Mutating a minibinder against UPF0145 protein CSW64_14665

The binder covered a surface of the target, UPF0145 protein CSW64_14665 from Caulobacteraceae, where helices rich in aliphatic side chains met strands bearing acidic, polar and hydrophobic residues. Loops completed the site.

Target sequence: MLITTTPFIEGQPVRAYKGAIYAQSILGANVVIDLLGAIRDFIGGHSRSYERVLARAREDAMKNLVKEAEKLGANAIIAVDLDYNTVGPQAQMLMVSVSGTAVVI

Starting design, a helical minibinder of 79 residues: SPEEASVAANLITLMLLAEDMAYSAEKAERKIARFFRQNPDADKSIELLKSIKDKMSPENKEFGEFIIKVYDKVKAEQQ

Predicted complex (target, then binder):
């Protein structure tokens, strides 16, 4: 499955548009609090250690997006966009959202 | 606490939205501005960011400064 953020792939024209696809992953409040702790522990450091936890959430959302594309018979996803929001009744959770257009190239 | 979780969630969300700066500053600005319009209670997250940004790595400091710049723009537009 070829994945790109661009609206097309140079030299690979879209032969069929299979539709818009979406997937999400949610980090619970306990994970969000742990991320804050990691930020506080590494603020003076040289790395973004909280990225490791978030990379897992992004990977999970992307895996689900690929499954949606496969259900539609696509071989590529174009115009992929990652988005983030706080969610939950006390705005205490993080939602990772991914969208794209399933296509055949 | 619930307040700490909300401050953390908002700050982490903003830092993630700022990562779009690597590909498009315009996209990052749109998403961050949308966030502030949708989350008017994010002021405490910005106060926290301002208090820690100078201690961050250079890349994270750059993201933090961009977030604050967009916050100031949105607040100015709302006045």

All structures and binding outcomes here were predicted by computer, and none was measured. Each mutant was built on the running best and compared with it.

The first mutant carried p.Met15Tyr in binder helix 1, where Met15 had no stable contact with the target. Predicted affinity diminished versus the starting design, which remained the running best. The mutant could not be placed reliably on the target, so no contacts were available to explain the loss.

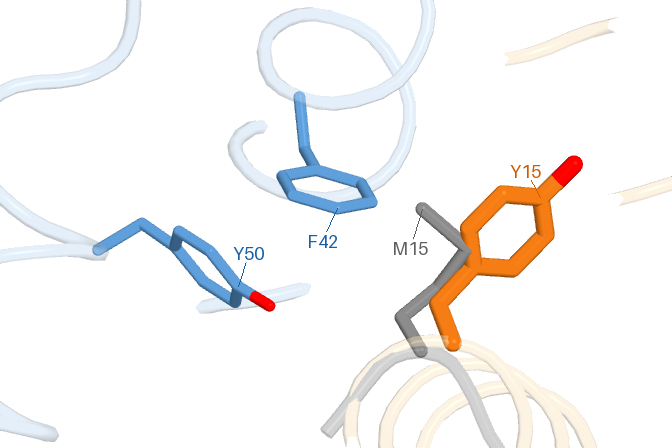
Binder mutation p.Met15Tyr near target Phe42 and Tyr50, with the old side chain gray, the new one orange and target residues blue. The close-ups each come from a single predicted structure, whose polar contacts are dashed; the description keeps to bonds found in a majority of the models.

In binder helix 2, p.Arg34His replaced an arginine that formed a salt bridge with target Asp83. The mutation rendered the binder less sticky in the prediction and was dropped. His34 made no lasting contact, probably because histidine, shorter and mostly neutral, could neither reach the carboxylate well nor complement its charge.

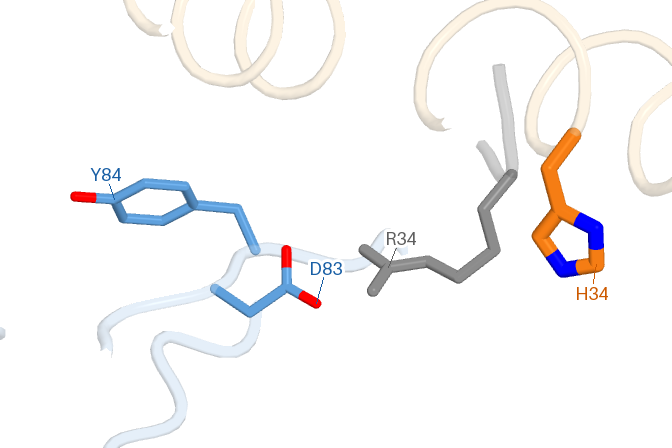
Binder mutation p.Arg34His with target Asp83 and Tyr84.

Mutation p.Asp20Gln altered a binder helix 1 aspartate that lay close to target Asp81. Predicted binding improved, and this mutant became the running best. Gln20 hydrogen-bonded to the backbone of target Leu82, and binder Arg34 gained a hydrogen bond to the backbone of target Tyr84. The neutral amide likely helped by removing repulsion between like charges while supplying a hydrogen-bonding group for the strand.

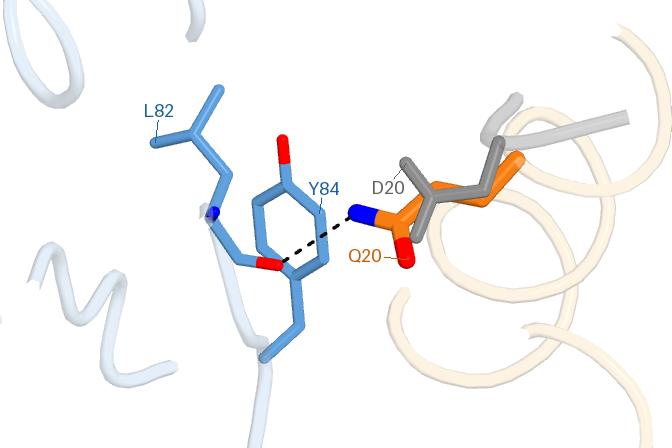
Binder mutation p.Asp20Gln with target Leu82 and Tyr84.

Next came p.Thr13Val in binder helix 1, where the threonine rested against target Tyr84 and Asn85. With valine in place, the binder matched the running best in predicted binding, and the mutation was not kept. Val13 retained both neighbors and reached target Leu94, but binder Leu16 lost its contact with that leucine, and binder Asn10 its hydrogen bond to target Thr86. Gains and losses may have cancelled.

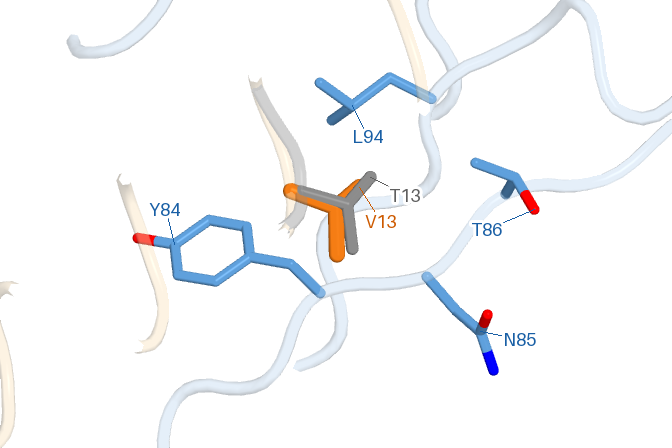
Binder mutation p.Thr13Val with target Tyr84, Asn85, Thr86 and Leu94.

The double mutant p.Tyr23Glu/p.Ser57Asn changed a binder helix 1 tyrosine with no persistent target contact and a loop serine whose backbone hydrogen-bonded to that of target Ile43. The outcome was a predicted gain in binding, and both mutations were carried forward. Glu23 also lacked a steady partner, while Asn57 only grazed target Ile43 and Gly45. These contacts did not explain the gain, and neither mutation could be credited alone.

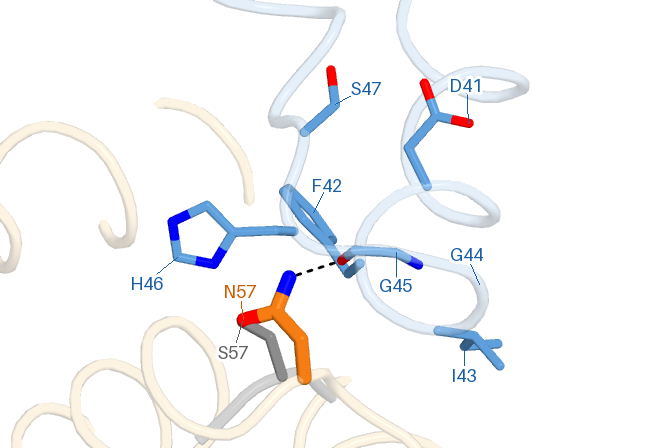
Binder mutation p.Ser57Asn beside the target segment from Asp41 to Ser47.

In binder helix 1, p.Asn10Lys replaced an asparagine hydrogen-bonded to target Thr86. Upon this mutation, the complex was predicted to form more readily, and Lys10 joined the running best. The lysine merely brushed target Thr86 and Ala91. Nearby, however, binder Ala5 met target Ala29, binder Ala9 met target Val32, and binder Ser6 gained a hydrogen bond to the backbone of target Gln90. The benefit may have come from better seating of the start of the helix.

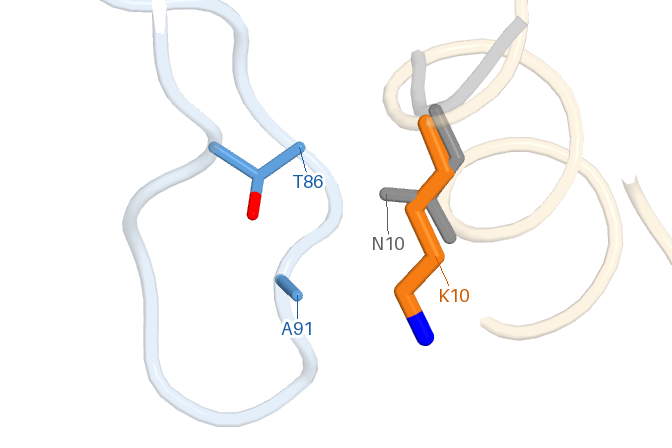
Binder mutation p.Asn10Lys with target Thr86 and Ala91.

Mutant p.Lys31His/p.Met56Trp changed binder helix 2 and a loop. Lys31 had formed a salt bridge with target Asp81, hydrogen-bonded to the target Leu82 backbone and lain against target Asp83, while Met56 had scarcely reached target Ile43. Predicted affinity fell far below the running best, and the pair was discarded. His31 still touched Asp83, but a hydrogen bond to Asp81 replaced the salt bridge and backbone bond. Trp56 settled against Ile43, while binder Pro2 and Ala5 lost contacts. Losing the lysine's charge and reach was a plausible cause, though this mutant could not separate the mutations.

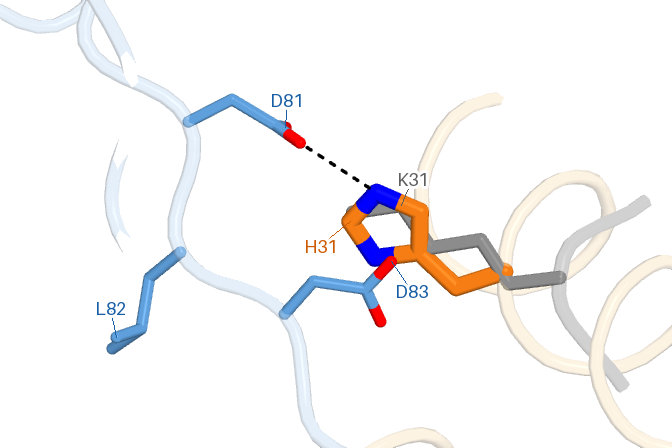
Binder mutation p.Lys31His with target Asp81, Leu82 and Asp83.

In p.Thr13Ala/p.Ile68Leu, the binder threonine beside target Tyr84 and Asn85 was changed along with a helix 4 isoleucine that had no regular target contact. The modelled binder was about as sticky as before, and neither mutation was kept. Ala13 touched only Tyr84 and helix 1 lost some other packing, while binder Asn39 gained hydrogen bonds to target Asn85 and Thr86, perhaps in compensation.

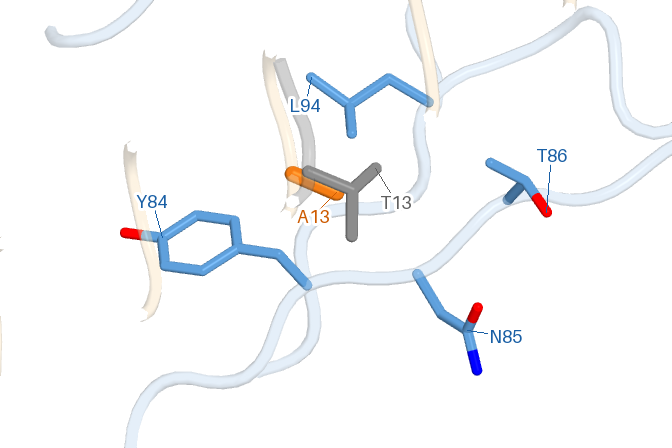
Binder mutation p.Thr13Ala with target Tyr84, Asn85, Thr86 and Leu94.

Both mutations of p.Ile12Tyr/p.Leu17Lys lay in binder helix 1, where Ile12 nestled against target Val32, Leu35 and Leu36, and Leu17 against target Tyr84. Predicted binding worsened greatly, and the running best stood. No trustworthy bound arrangement emerged. Tyrosine may have crowded the aliphatic patch, or lysine may have put charge where a nonpolar contact was needed, but their shares remained unknown.

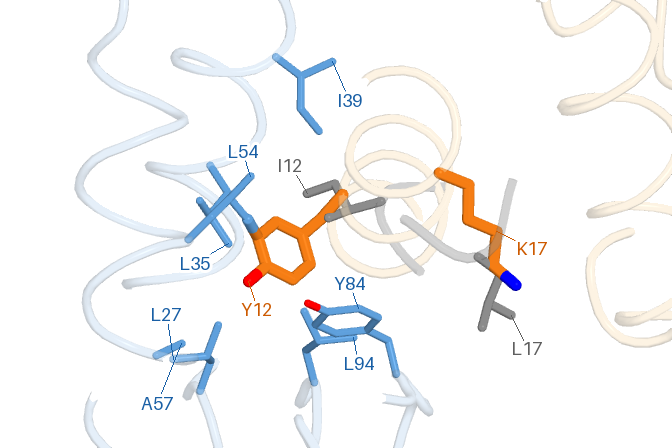
Binder mutations p.Ile12Tyr/p.Leu17Lys with target residues including Leu35, Ile39, Leu54, Tyr84 and Leu94.

Mutant p.Thr13Val/p.Ile68Leu returned to binder Thr13, against target Tyr84 and Asn85, and binder Ile68, still without a steady partner. With both in place, the binder was predicted to perform about like the running best, which was retained. Val13 again added target Leu94 to its neighbors, as did binder Ile12, while binder Leu16 lost it. Packing seemed to be redistributed without net benefit, and the threonine hydroxyl appeared dispensable.

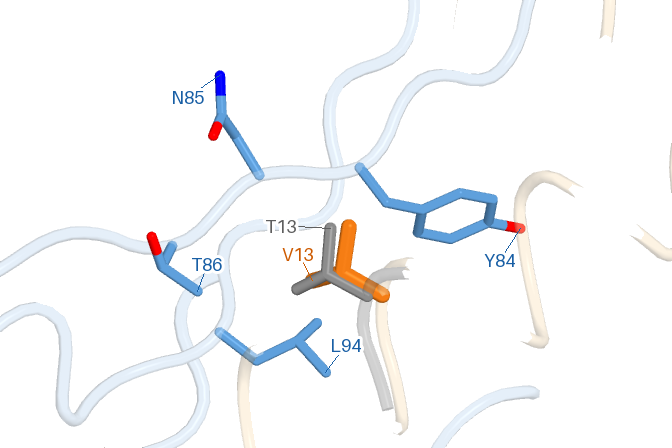
Binder mutation p.Thr13Val among target Tyr84, Asn85, Thr86 and Leu94.

The pair p.Ala9Glu/p.Arg34Leu replaced a binder helix 1 alanine tucked against target Val32 and Gln92, and the helix 2 arginine paired with target Asp83. The outcome was a large predicted loss of binding, and the pair was rejected. The complex could not be modelled with confidence. Leucine could not supply a salt bridge, and glutamate may have been too large and charged for the alanine's space, but neither effect was isolated.

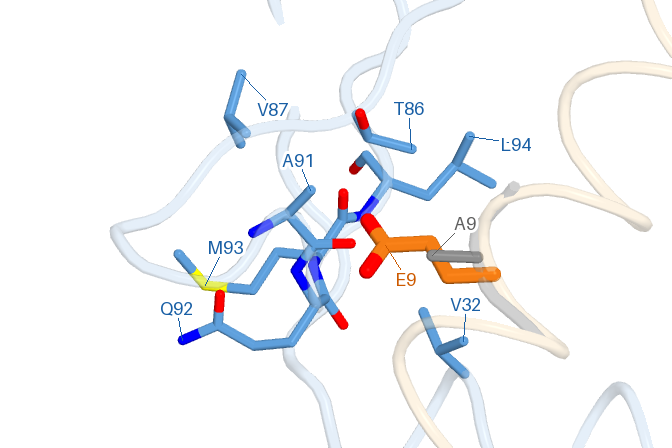
Binder mutation p.Ala9Glu, laid onto the earlier design's pose, with target residues including Val32, Thr86 and Gln92.

Mutation p.Asn57Val changed the binder loop residue lying against target Gly44. The complex was expected to form about as readily, and Asn57 stayed. Val57 kept the glycine contact, although binder Leu16 lost touch with target Leu94. This loop contact apparently did not require an amide.

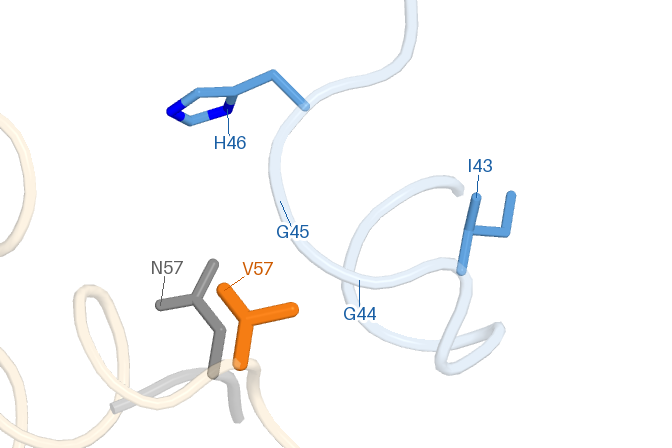
Binder mutation p.Asn57Val with target Ile43, Gly44, Gly45 and His46.

Mutant p.Leu16Phe/p.Asn39Leu altered a binder helix 1 leucine seated among target Leu54, Tyr84 and Leu94, and a loop asparagine in faint contact with target Asn85 and Thr86. Computed affinity diminished versus the running best, and both were dropped. Phe16 kept the leucine's neighbors and added target Tyr50, while Leu39 remained marginal. The contacts offered no clear explanation; the rigid ring may have fitted less comfortably, or Leu39 may have suited its polar surroundings poorly.

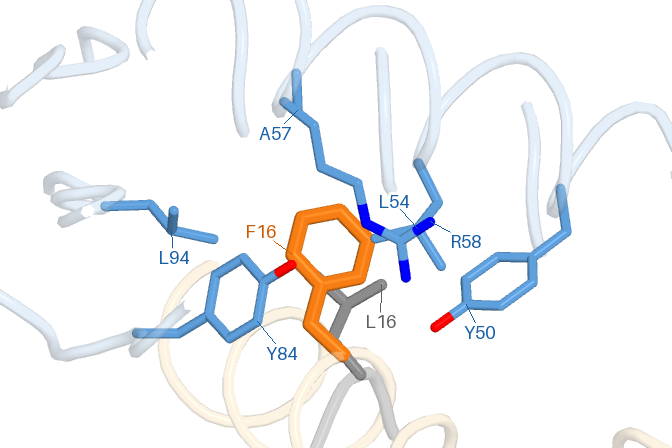
Binder mutation p.Leu16Phe with target residues including Tyr50, Leu54, Tyr84 and Leu94.

Then p.Lys31His was made alone, replacing the binder lysine that engaged target Asp81, Leu82 and Asp83. It rendered the modelled binder far less sticky and was discarded. His31 touched and hydrogen-bonded to Asp83, but the Asp81 salt bridge and Leu82 backbone bond were gone, and binder Ala9 parted from target Val32. This mutation thus sufficed for a large loss without p.Met56Trp. In both mutants, a histidine hydrogen bond seemed a poor substitute for a long, positive side chain between the aspartates.

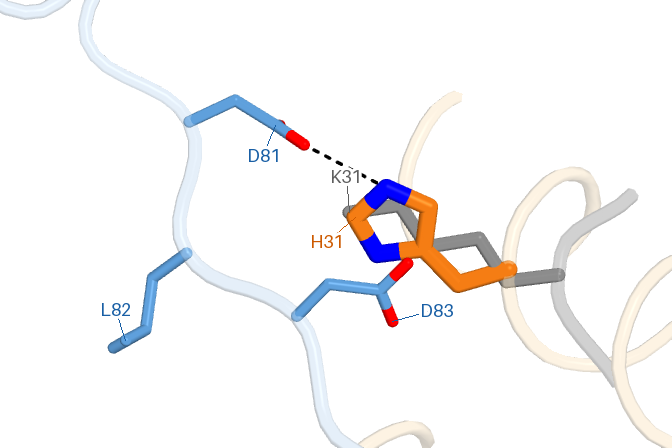
Binder mutation p.Lys31His beside target Asp81, Leu82 and Asp83.

In binder helix 3, p.Lys55Arg replaced a lysine leaning on target Ile43. Predicted binding held, and the running best was unchanged. Arg55 had no consistent target contact, suggesting that the lysine's contact contributed little.

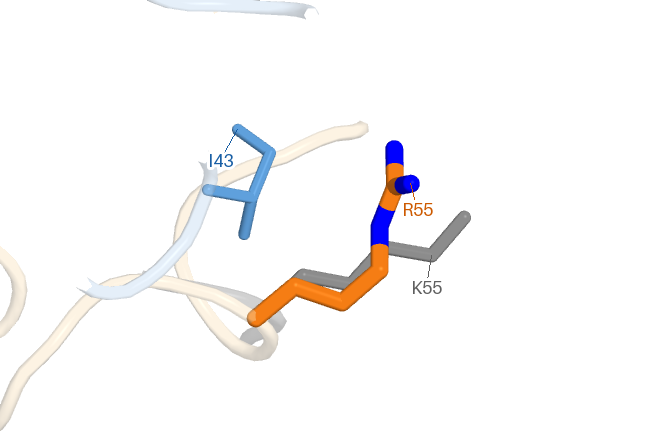
Binder mutation p.Lys55Arg with target Ile43.

Mutation p.Ser6Leu removed a binder helix 1 serine that hydrogen-bonded to the backbone of target Gln90 and Ala91. With leucine in place, the binder was predicted to underperform the running best, so serine stayed. Leu6 lay against target Gln90 and Gln92 without those bonds. Binder Pro2 lost target Gln90, and binder Ala5 lost target Ala29 and Gln92. The bulkier side chain, lacking a hydroxyl, probably unseated the start of the helix.

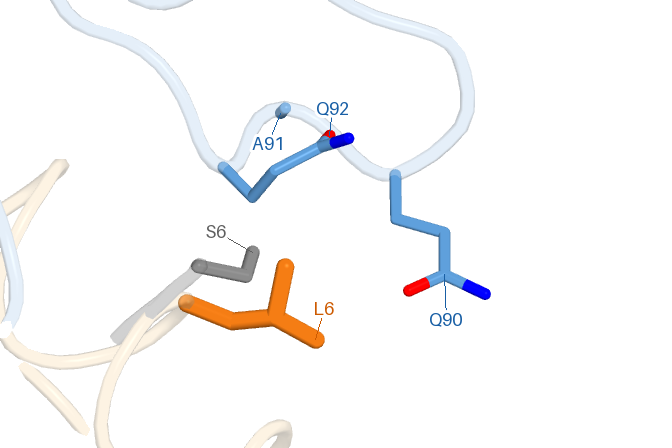
Binder mutation p.Ser6Leu with target Gln90, Ala91 and Gln92.

The overall best design carried p.Asn10Lys/p.Asp20Gln/p.Tyr23Glu/p.Ser57Asn. It was predicted to bind far better than the starting design, with a confidently modelled interface.

Final sequence: SPEEASVAAKLITLMLLAEQMAESAEKAERKIARFFRQNPDADKSIELLKSIKDKMNPENKEFGEFIIKVYDKVKAEQQ

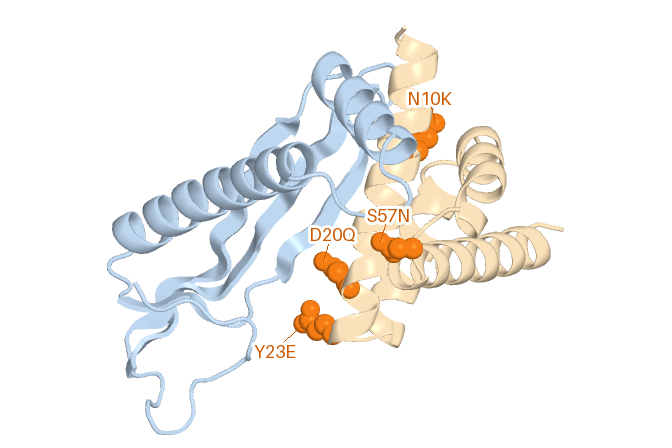
The whole final complex, with the target pale blue, the binder pale orange and side chains that differ from the start as orange spheres.

Along the target strand from Asp81 to Asp83, the predictions favored long, positive binder side chains at Lys31 and Arg34, and neutral Gln20 in place of an acid. Binder Lys27 also formed a salt bridge there but was never varied. At the start of helix 1, they favored small, hydrogen-bonding Ser6 against the target loop backbone, and lysine over asparagine at binder position 10, apparently for indirect reasons.

The nonpolar interface rested on binder Ala5, Ala8, Ala9 and Ile12 against the target helix from Ala29 to Leu36, and on binder Leu16 and Leu17 around target Tyr84. The predictions favored keeping this face aliphatic, although the evidence against aromatic or charged replacements at positions 9, 12, 16 and 17 came only from double mutants. Binder positions 13, 55, 57 and 68 tolerated the substitutions tried. The clearest things to avoid were histidine at 31 or 34, aspartate at 20, leucine at 6 and, for no evident reason, tyrosine at 15.